How does a small protein grip a surface where oily side chains sit among charged ones? Covering the oily groups releases water, which is favorable, but any charge buried along with them needs a partner. That was the problem posed by our target, Polycomb group RING finger protein 5-B-like, from Euteleostomi.

The target sequence was: MTSPRKHLVKDFNHFITCYVCKGYLIKPTTVTECLHTFCKSCIVQHFEDSNDCPKCGIQVHETNPREMLRLDNTLEEIIFKLVPGLREKEQQQEIEFWRSRKWKENGEGTLSVLVYP

We began with this 92-residue minibinder: QKLSEFIVELSRDELATIVSALIASQIDRLDVKSRNEESRRRRFERAEKRARKAMRAFAEIFSNVEDADEEFQELAKKLYAKFEKKLKRLRQ

Co-folded model of the target and the binder:
């Protein structure tokens, strides 16, 4: 029988935080050229205005840096285990995003879309 | 945001599983295909430097465990050996 021990989640911060948003990695996404990892939304948004890594500045690709991205599902699951409630919080935020979008569309007579998490 | 306020309870086996998976994640990035050998070599050198820095941070986590016994220390040694073996393979 193994006995649990308390650990501060911050001891893992080196491995589980995003340089861009300074929060825990959401859908951790690695830039294959420099191997820095960011939230998927953070790096995709950054690449709208840049072809360079936001942390180290190297050019990731001449024209389409999104091709140099790889999701890290193993790291995502580790982070969900380390940060209590994070998976549920992000699922709830996604649901609220779709509700906000549905409200905007409903006001102009558009079709309603049911979205499941 | 409030990253330092969370506490997680992990058994020795859970901690070993998490640390092993983090190490594997760092190493698996070394297998990304490259269009040329020079770019692959540069990426490997950066990844090795980061992986060694991560291994030192893991050692700090293990050393902060109060009353660590010999079994826990042997687990850490096995993880370091697995890491070095993988790097040796990829360097070739």
């Amino acid at each position: 029988m193994t006995s649990p021990r308390k650990h501060l989640v911050k001891d893992f911060n080196h491995f589980i935080t995003c340089y861009v948003c300074k929060g825990y990695l959401i859908k951790p996404t690695t830039v294959t050229e420099c191997l820095h990892t960011f939230c998927k939304s953070c790096i995709v948004q950054h690449f709208e205005d840049s072809n360079d890594c936001p942390k180290c500045g190297i050019q990731v690709h001449e024209t389409n840096p999104r091709e140099m991205l790889r999701l890290d599902n193993t790291l995502e699951e580790i982070i969900f285990k380390l940060v209590p409630g994070l998976r549920e919080k992000e699922q709830q935020q996604e649901i609220e995003f779709w509700r906000s979008r549905k409200w905007k569309e409903n006001g102009e007579g558009t079709l309603s879309v049911l979205v499941y998490p | 945001q409030k990253l330092s306020e969370f506490i997680v309870e992990l058994s020795r086996d859970e901690l070993a599983t998490i640390v092993s998976a983090l190490i594997a994640s760092q190493i698996d990035r070394l297998d990304v295909k490259s269009r040329n050998e020079e770019s692959r070599r540069r990426r490997f050198e950066r990844a090795e430097k980061r992986a060694r820095k991560a291994m030192r941070a893991f050692a700090e986590i293990f050393s902060n465990v109060e009353d660590a016994d010999e079994e826990f220390q042997e687990l850490a040694k096995k993880l370091y050996a697995k890491f070095e073996k993988k790097l040796k393979r990829l360097r070739q």

Every structure and binding effect here, however plausible, was computed rather than measured. The starting design had no reliable pose on the target. Each variant carried swaps in the binder, made on the running best and judged against it.

We began with E9->D + A21->L, in the binder's strand and first helix, where neither residue had contacts we could trust. This variant's predicted affinity stayed about level with the running best. A shorter acid and a larger hydrophobe still gave no dependable pose, so we kept the starting design.

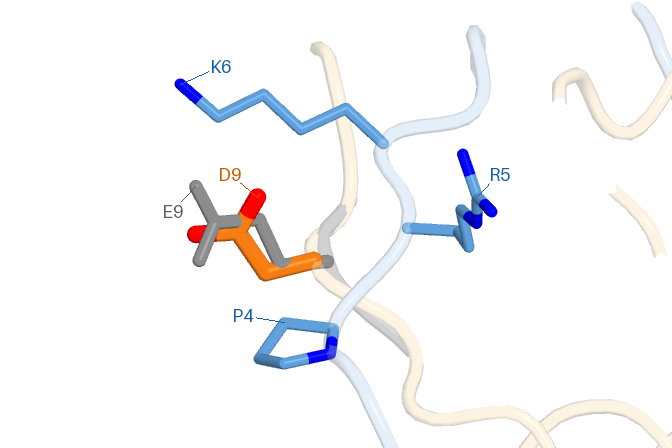
E9->D near target P4, R5 and K6, with the old side chain gray, the new one orange and target residues blue. These views use one predicted model apiece and draw its polar contacts as dashes; a bond that most other predictions lack is treated as absent in the text.

Next came F6->A + Q73->E, in the loop before the strand and in the third helix, again with no known contacts. This binder was predicted to outbind the running best, and replaced it. A pose emerged, with binder A6 making a backbone hydrogen bond to target V9, while E73 had no steady partner. Removing the ring may have let the backbones approach, though neither swap was tested alone.

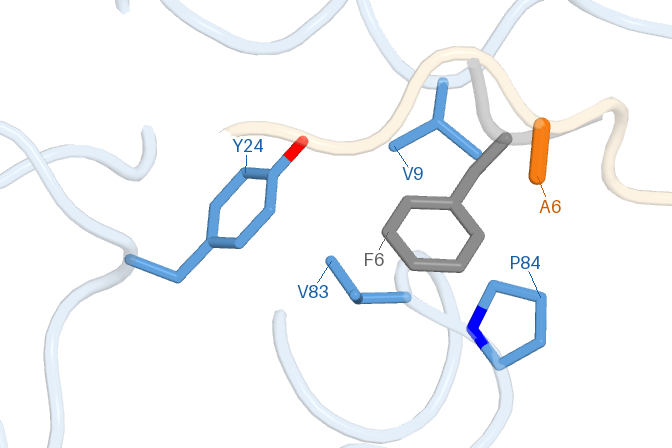
F6->A with target V9, Y24, V83 and P84.

In E9->I + E14->Y, we changed a strand glutamate that lay against target K6 and a first-helix glutamate that formed a salt bridge with target K81. This binder was expected to bind more weakly than the running best. Its pose became uncertain. Both swaps removed negative charge beside a lysine, which may have loosened the docking.

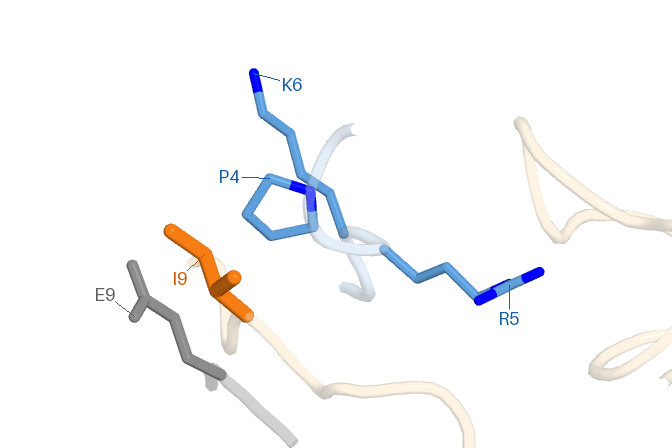
E9->I with target P4, R5 and K6.

Then came Q1->N + A21->V. The terminal glutamine rested on target C21 and G23, and the helical alanine on target I78. The modelled affinity exceeded that of the running best, and both swaps were carried forward. Binder N1 hydrogen-bonded to the backbone of target C21 and touched K22. Binder V21 stayed on target I78, joined by binder I18 as L22 left it. The new bond, or fuller coverage of that isoleucine, could explain the gain.

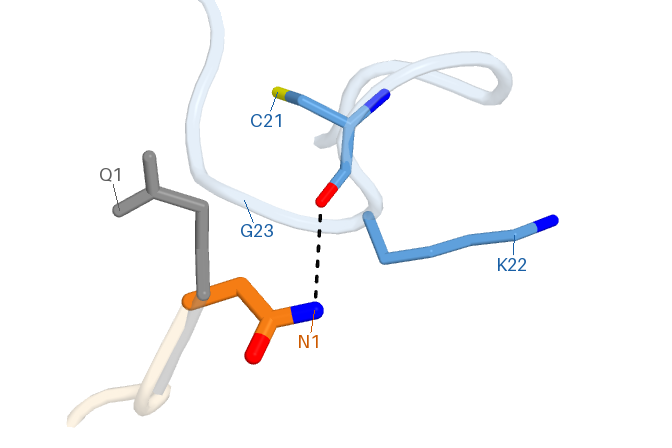
Q1->N with target C21, K22 and G23.

With S11->T + S25->K, we replaced a loop serine that grazed target P4 and a first-helix serine with no regular partner. The predicted affinity rose far above the running best, so this variant took over. Binder T11 now packed against target P4, and binder K25 formed a salt bridge with target D72. Elsewhere, binder E5 paired with target K10, and binder R35 reached target G57 and I58. An extra methyl group and a complementary charge plausibly made two idle positions useful, though their shares were unknown.

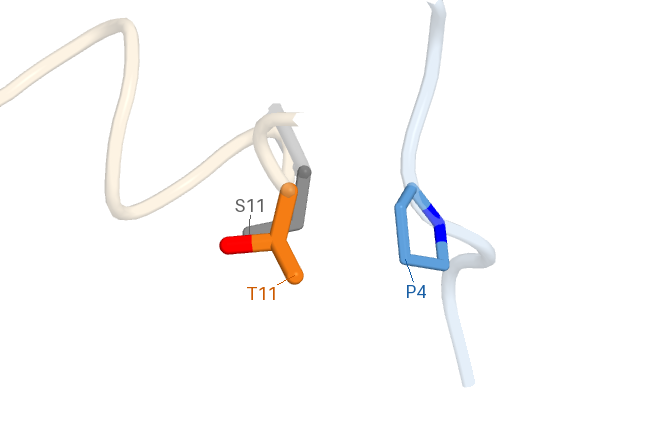
S11->T with target P4.

I7->T + E38->A changed a strand isoleucine lying on target K6 and a loop glutamate with no lasting contact. This binder was predicted to underperform the running best. Binder T7 shifted toward target H7 and L8, A38 remained unengaged, and binder E5 lost its bridge to target K10. The smaller, polar side chain may have seated the strand less well.

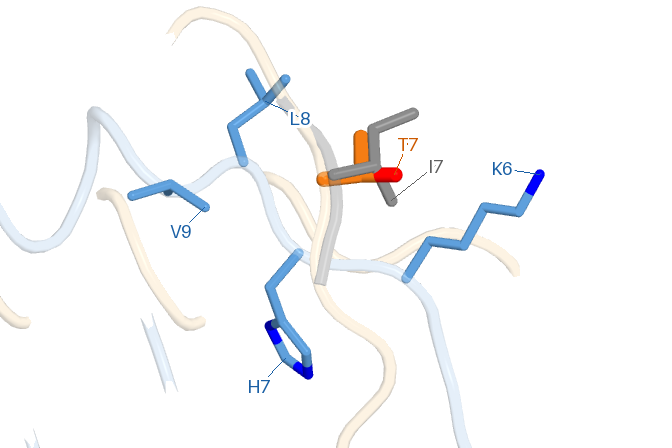
I7->T with target K6, H7, L8 and V9.

We then evaluated V8->T + Q26->L. The strand valine made a backbone hydrogen bond with target H7 and touched H7, V9 and L82, while the helical glutamine leaned on target F15. This binder was expected to bind about as strongly as the running best, which stayed in place. Binder T8 kept the valine's contacts and added a hydrogen bond to the backbone of target K81, whereas L26 lost the phenylalanine. Threonine's valine-like shape probably helped it fit, and gains and losses may have cancelled.

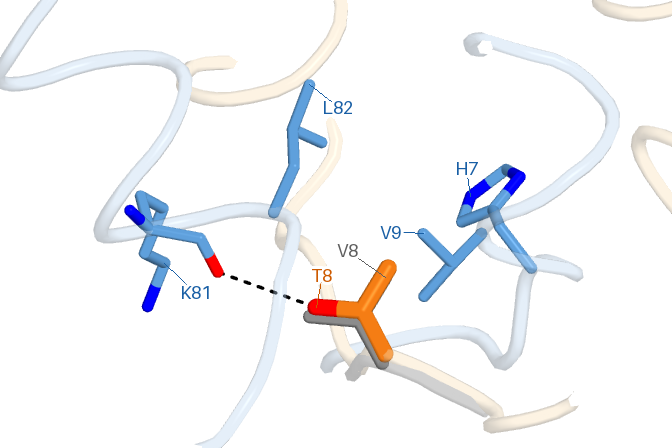
V8->T with target H7, V9, K81 and L82.

Q26->D + S34->L altered that same glutamine on target F15, along with a loop serine brushing target I58. The computed affinity trailed that of the running best. Binder D26 kept the phenylalanine contact and hydrogen-bonded to target H14, but L34 found no partner, and binder R35 left target G57 and I58. The new bond may not have repaid the loop's lost contacts or the cost of a charge beside an oily ring.

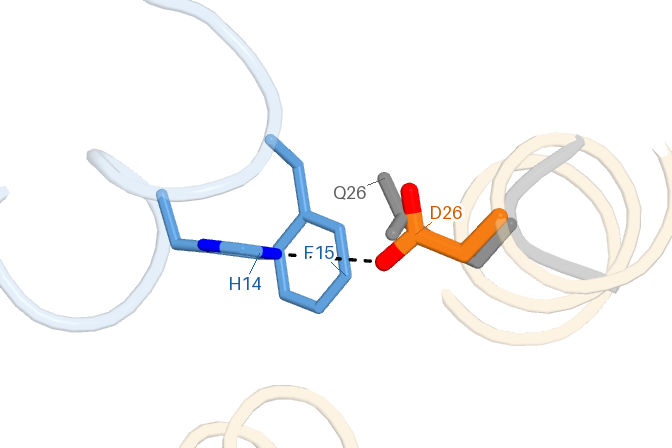
Q26->D with target H14 and F15.

Next was R29->I + A54->V. The first-helix arginine hydrogen-bonded to the backbone of target L35 and lay against H36, while the second-helix alanine only skimmed target H14 and F15. The predicted affinity sank far below the running best. Binder I29 still touched target L35 and H36, and V54 met target F15. But isoleucine's side chain cannot donate a hydrogen bond, and packing apparently was no substitute. Binder N1 and R35 lost their holds too.

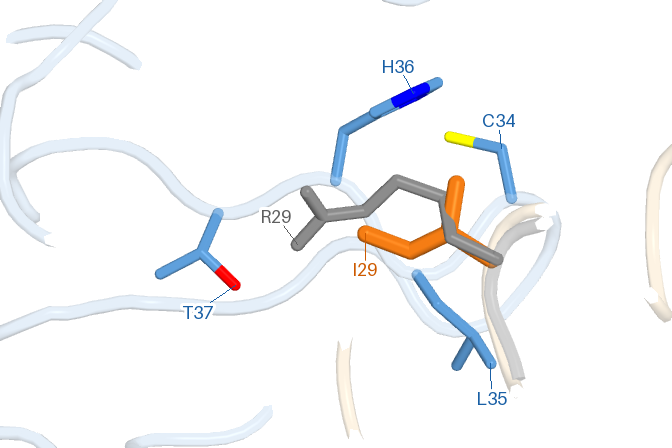
R29->I with target C34, L35, H36 and T37.

In L10->V + I18->D, the strand leucine had a backbone hydrogen bond to target R5 and touched H7 and K81. The helical isoleucine covered target I78 and L82. This binder was modelled to fall far short of the running best, and no reliable pose remained. Aspartate against two hydrophobic side chains would give up water with no compensating charge, a likely cause, though the shorter valine may have contributed.

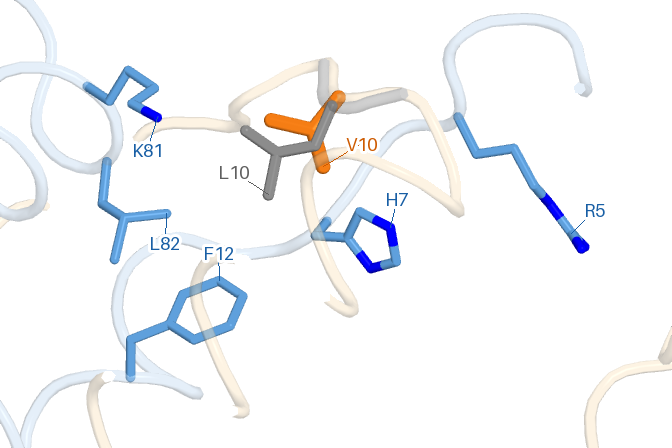
L10->V with target R5, H7, F12, K81 and L82.

L3->H + L22->Y replaced a loop leucine nestled against target T17, G23 and Y24, and a helical leucine on target F15. We obtained a far weaker predicted binder than the running best. Binder Y22 touched target H14 and F15, but H3 had no steady contact, and neighboring N1 and S4 lost their hydrogen bonds to the target. Losing the leucine anchor probably loosened that end of the chain, although the bulkier tyrosine could also have shifted the pose.

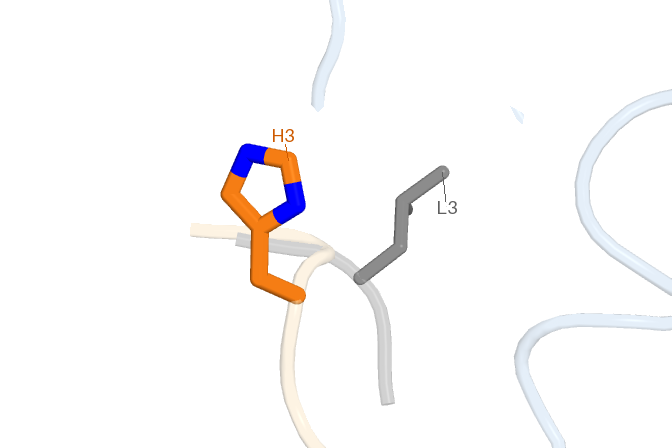
L3->H, with the old binder laid onto the new pose and no target residue close enough to draw.

We turned to E14->R + E60->F. The first glutamate paired with target K81, while the other, in the second helix, sat near the like charge of target D11. The expected affinity lagged far behind that of the running best, and the pose was no longer trustworthy. Any relief near the aspartate was apparently outweighed, perhaps because arginine would repel the lysine. Both variants that removed binder E14 lost their pose, though each carried another swap.

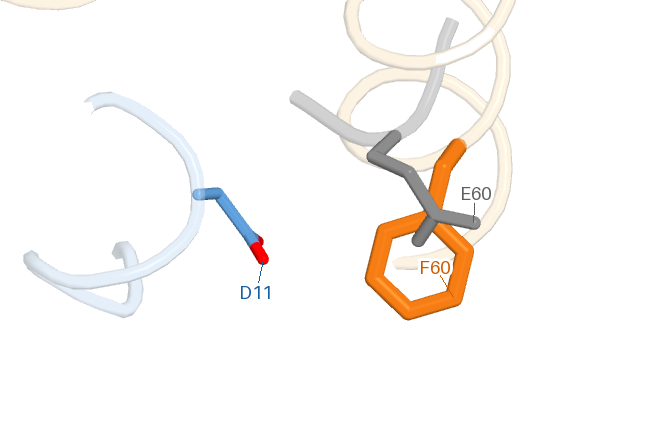
E60->F with target D11, the variant laid onto the earlier design's pose.

I7->V + A54->I revisited the isoleucine on target K6 and the alanine at the edge of target H14 and F15. The modelled affinity dropped below the running best. Binder V7 still touched the lysine, I54 made no steady contact, and binder E5 and R35 lost their partners. As with threonine, shrinking position 7 accompanied loss of the nearby salt bridge, though the added bulk at 54 might also have mattered.

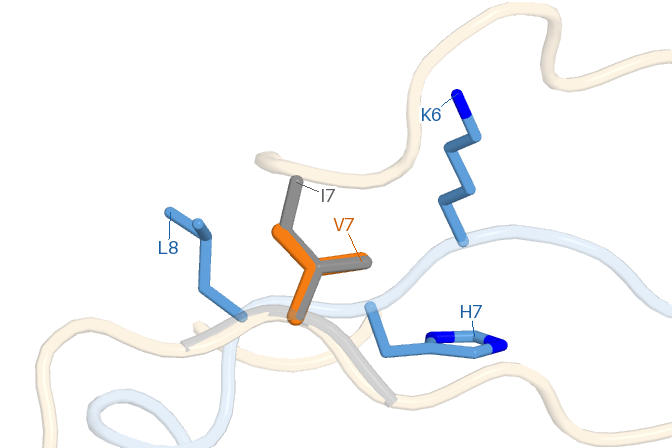
I7->V with target K6, H7 and L8.

Q26->S + I61->K changed the glutamine on target F15 and a second-helix isoleucine spanning target D11, F12 and F15. This binder was predicted to underperform the running best by a wide margin. Binder S26 hardly reached the ring, and K61 formed a salt bridge with target D11 but left both phenylalanines. A charge pair was probably poor payment for that hydrophobic packing.

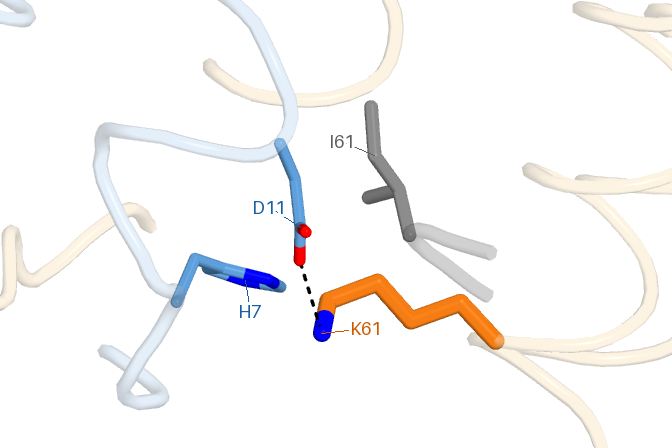
I61->K with target H7 and D11, the old binder laid onto the new pose.

We evaluated K33->L + F58->I, replacing a loop lysine that brushed target I58 and a second-helix phenylalanine resting on target F15. This binder was expected to bind far more weakly than the running best. Binder L33 had no partner, and I58 of the binder still touched target F15, though binder Q26 no longer did. These contacts hardly explained so large a drop, but the aromatic ring may have filled space that isoleucine could not.

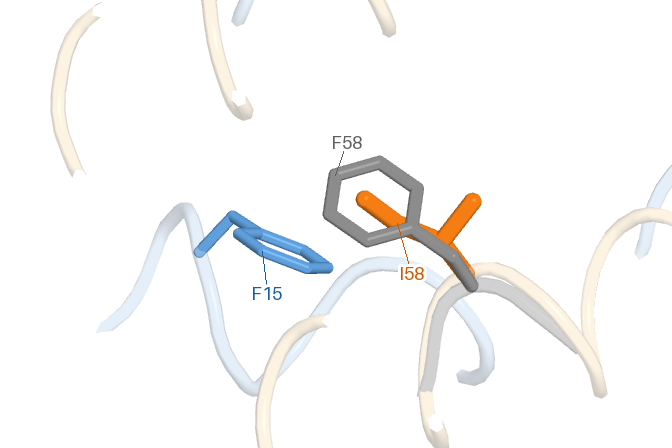
F58->I with target F15.

R35->Y + V65->D involved two loop residues, the arginine on target G57 and I58 and the valine on target H7. The computed affinity fell short of that of the running best. Binder Y35 made no lasting contact. Binder D65 gained a salt bridge with target R5, but binder D69 lost its own to that arginine. The variant seemingly just exchanged one bridge for another while giving up packing.

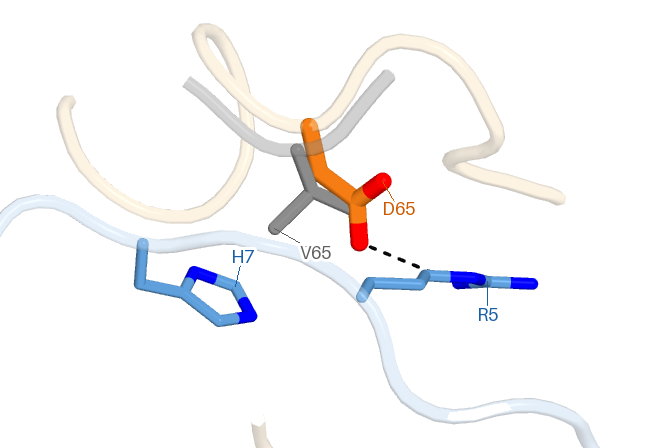
V65->D with target R5 and H7.

A57->S + I61->M altered the second helix, where the alanine sat against target H14 and F15, and the isoleucine against D11, F12 and F15. The predicted affinity slipped below the running best. Binder S57 lost its contacts, and M61 kept only target F12. A polar hydroxyl and a flexible, unbranched chain probably fitted this aromatic patch less snugly.

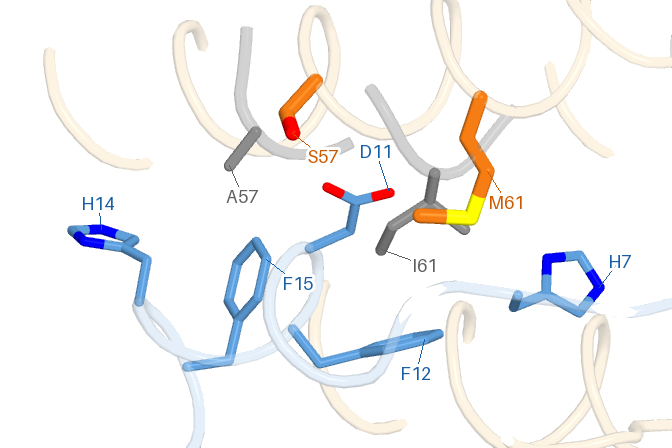
I61->M + A57->S with target H7, D11, F12, H14 and F15.

In A54->E + F72->R, the alanine skimmed target H14 and F15, and the third-helix phenylalanine only grazed target R5. This binder was modelled to be far weaker than the running best. Binder E54 hydrogen-bonded to target H14 and touched both rings, R72 brushed target H7, and binder R29 and R35 lost packing. Enlarging position 54 may again have disturbed the fit, or losing the phenylalanine may have unsettled the binder's own fold.

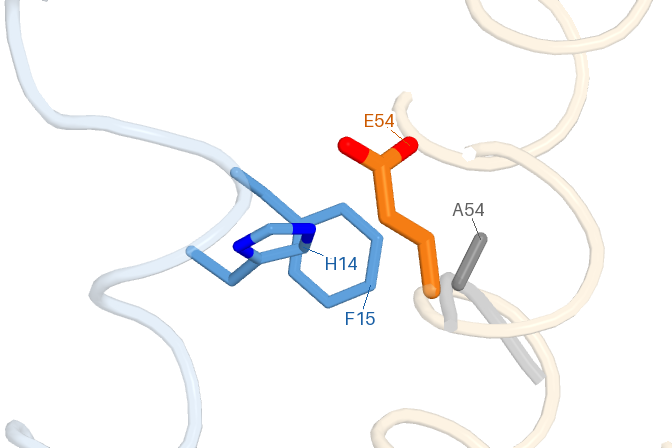
A54->E with target H14 and F15.

E9->Q + R29->K changed the glutamate lightly touching target P4, R5 and K6, and the arginine holding target L35 and H36. This binder was predicted to bind more weakly than the running best. Binder Q9 kept the same faint contacts, while K29 touched target L35 without the hydrogen bond or the H36 contact. Positive charge alone apparently could not replace arginine, although removing an acid beside two basic target residues might also have cost something.

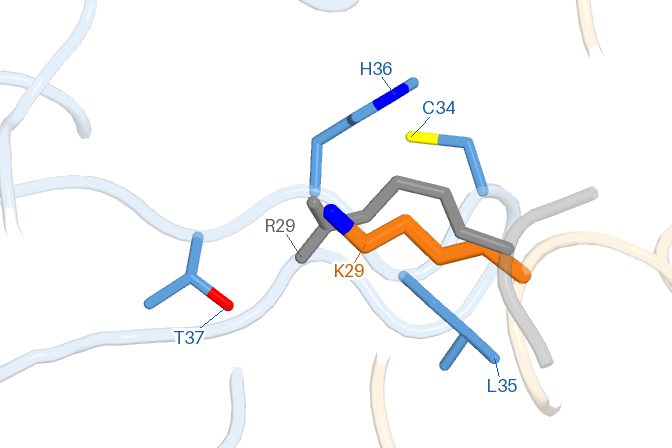
R29->K with target C34, L35, H36 and T37.

The best design overall therefore carried F6->A + Q73->E, Q1->N + A21->V and S11->T + S25->K. It had a confidently modelled interface and far stronger predicted binding than the start.

Its sequence was: NKLSEAIVELTRDELATIVSVLIAKQIDRLDVKSRNEESRRRRFERAEKRARKAMRAFAEIFSNVEDADEEFEELAKKLYAKFEKKLKRLRQ

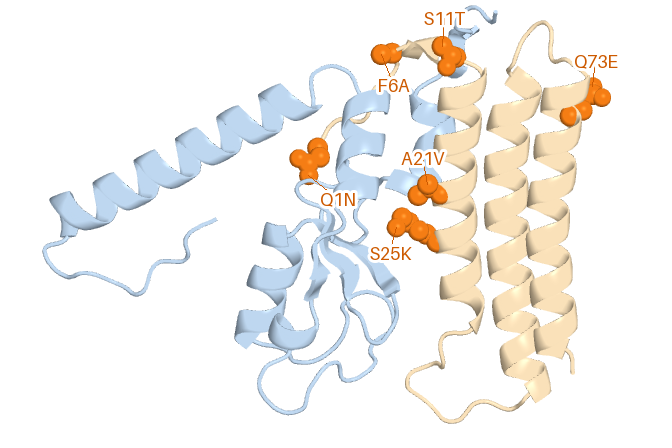
The whole final complex, with the target pale blue, the binder pale orange and side chains that differ from the start as orange spheres.

So what did this target want? Because swaps came in pairs, each preference remained an inference. The predictions favored backbone pairing of binder positions 6, 8 and 10 with target V9, H7 and R5, with a small residue at 6, isoleucine at 7, and valine or threonine at 8. They favored hydrophobic cover: binder L3 on target Y24, I18 and V21 on target I78, and L22, A57, F58 and I61 around target F15.

Around that packing, the predictions favored an acid at binder 14 for target K81, lysine at 25 for target D72, threonine at 11 for target P4, and asparagine at 1 and arginine at 29 for hydrogen bonds to the target backbone. They argued against putting charges on the oily patches, reversing the charge at 14, enlarging alanine 54, or trading established packing for one new polar contact.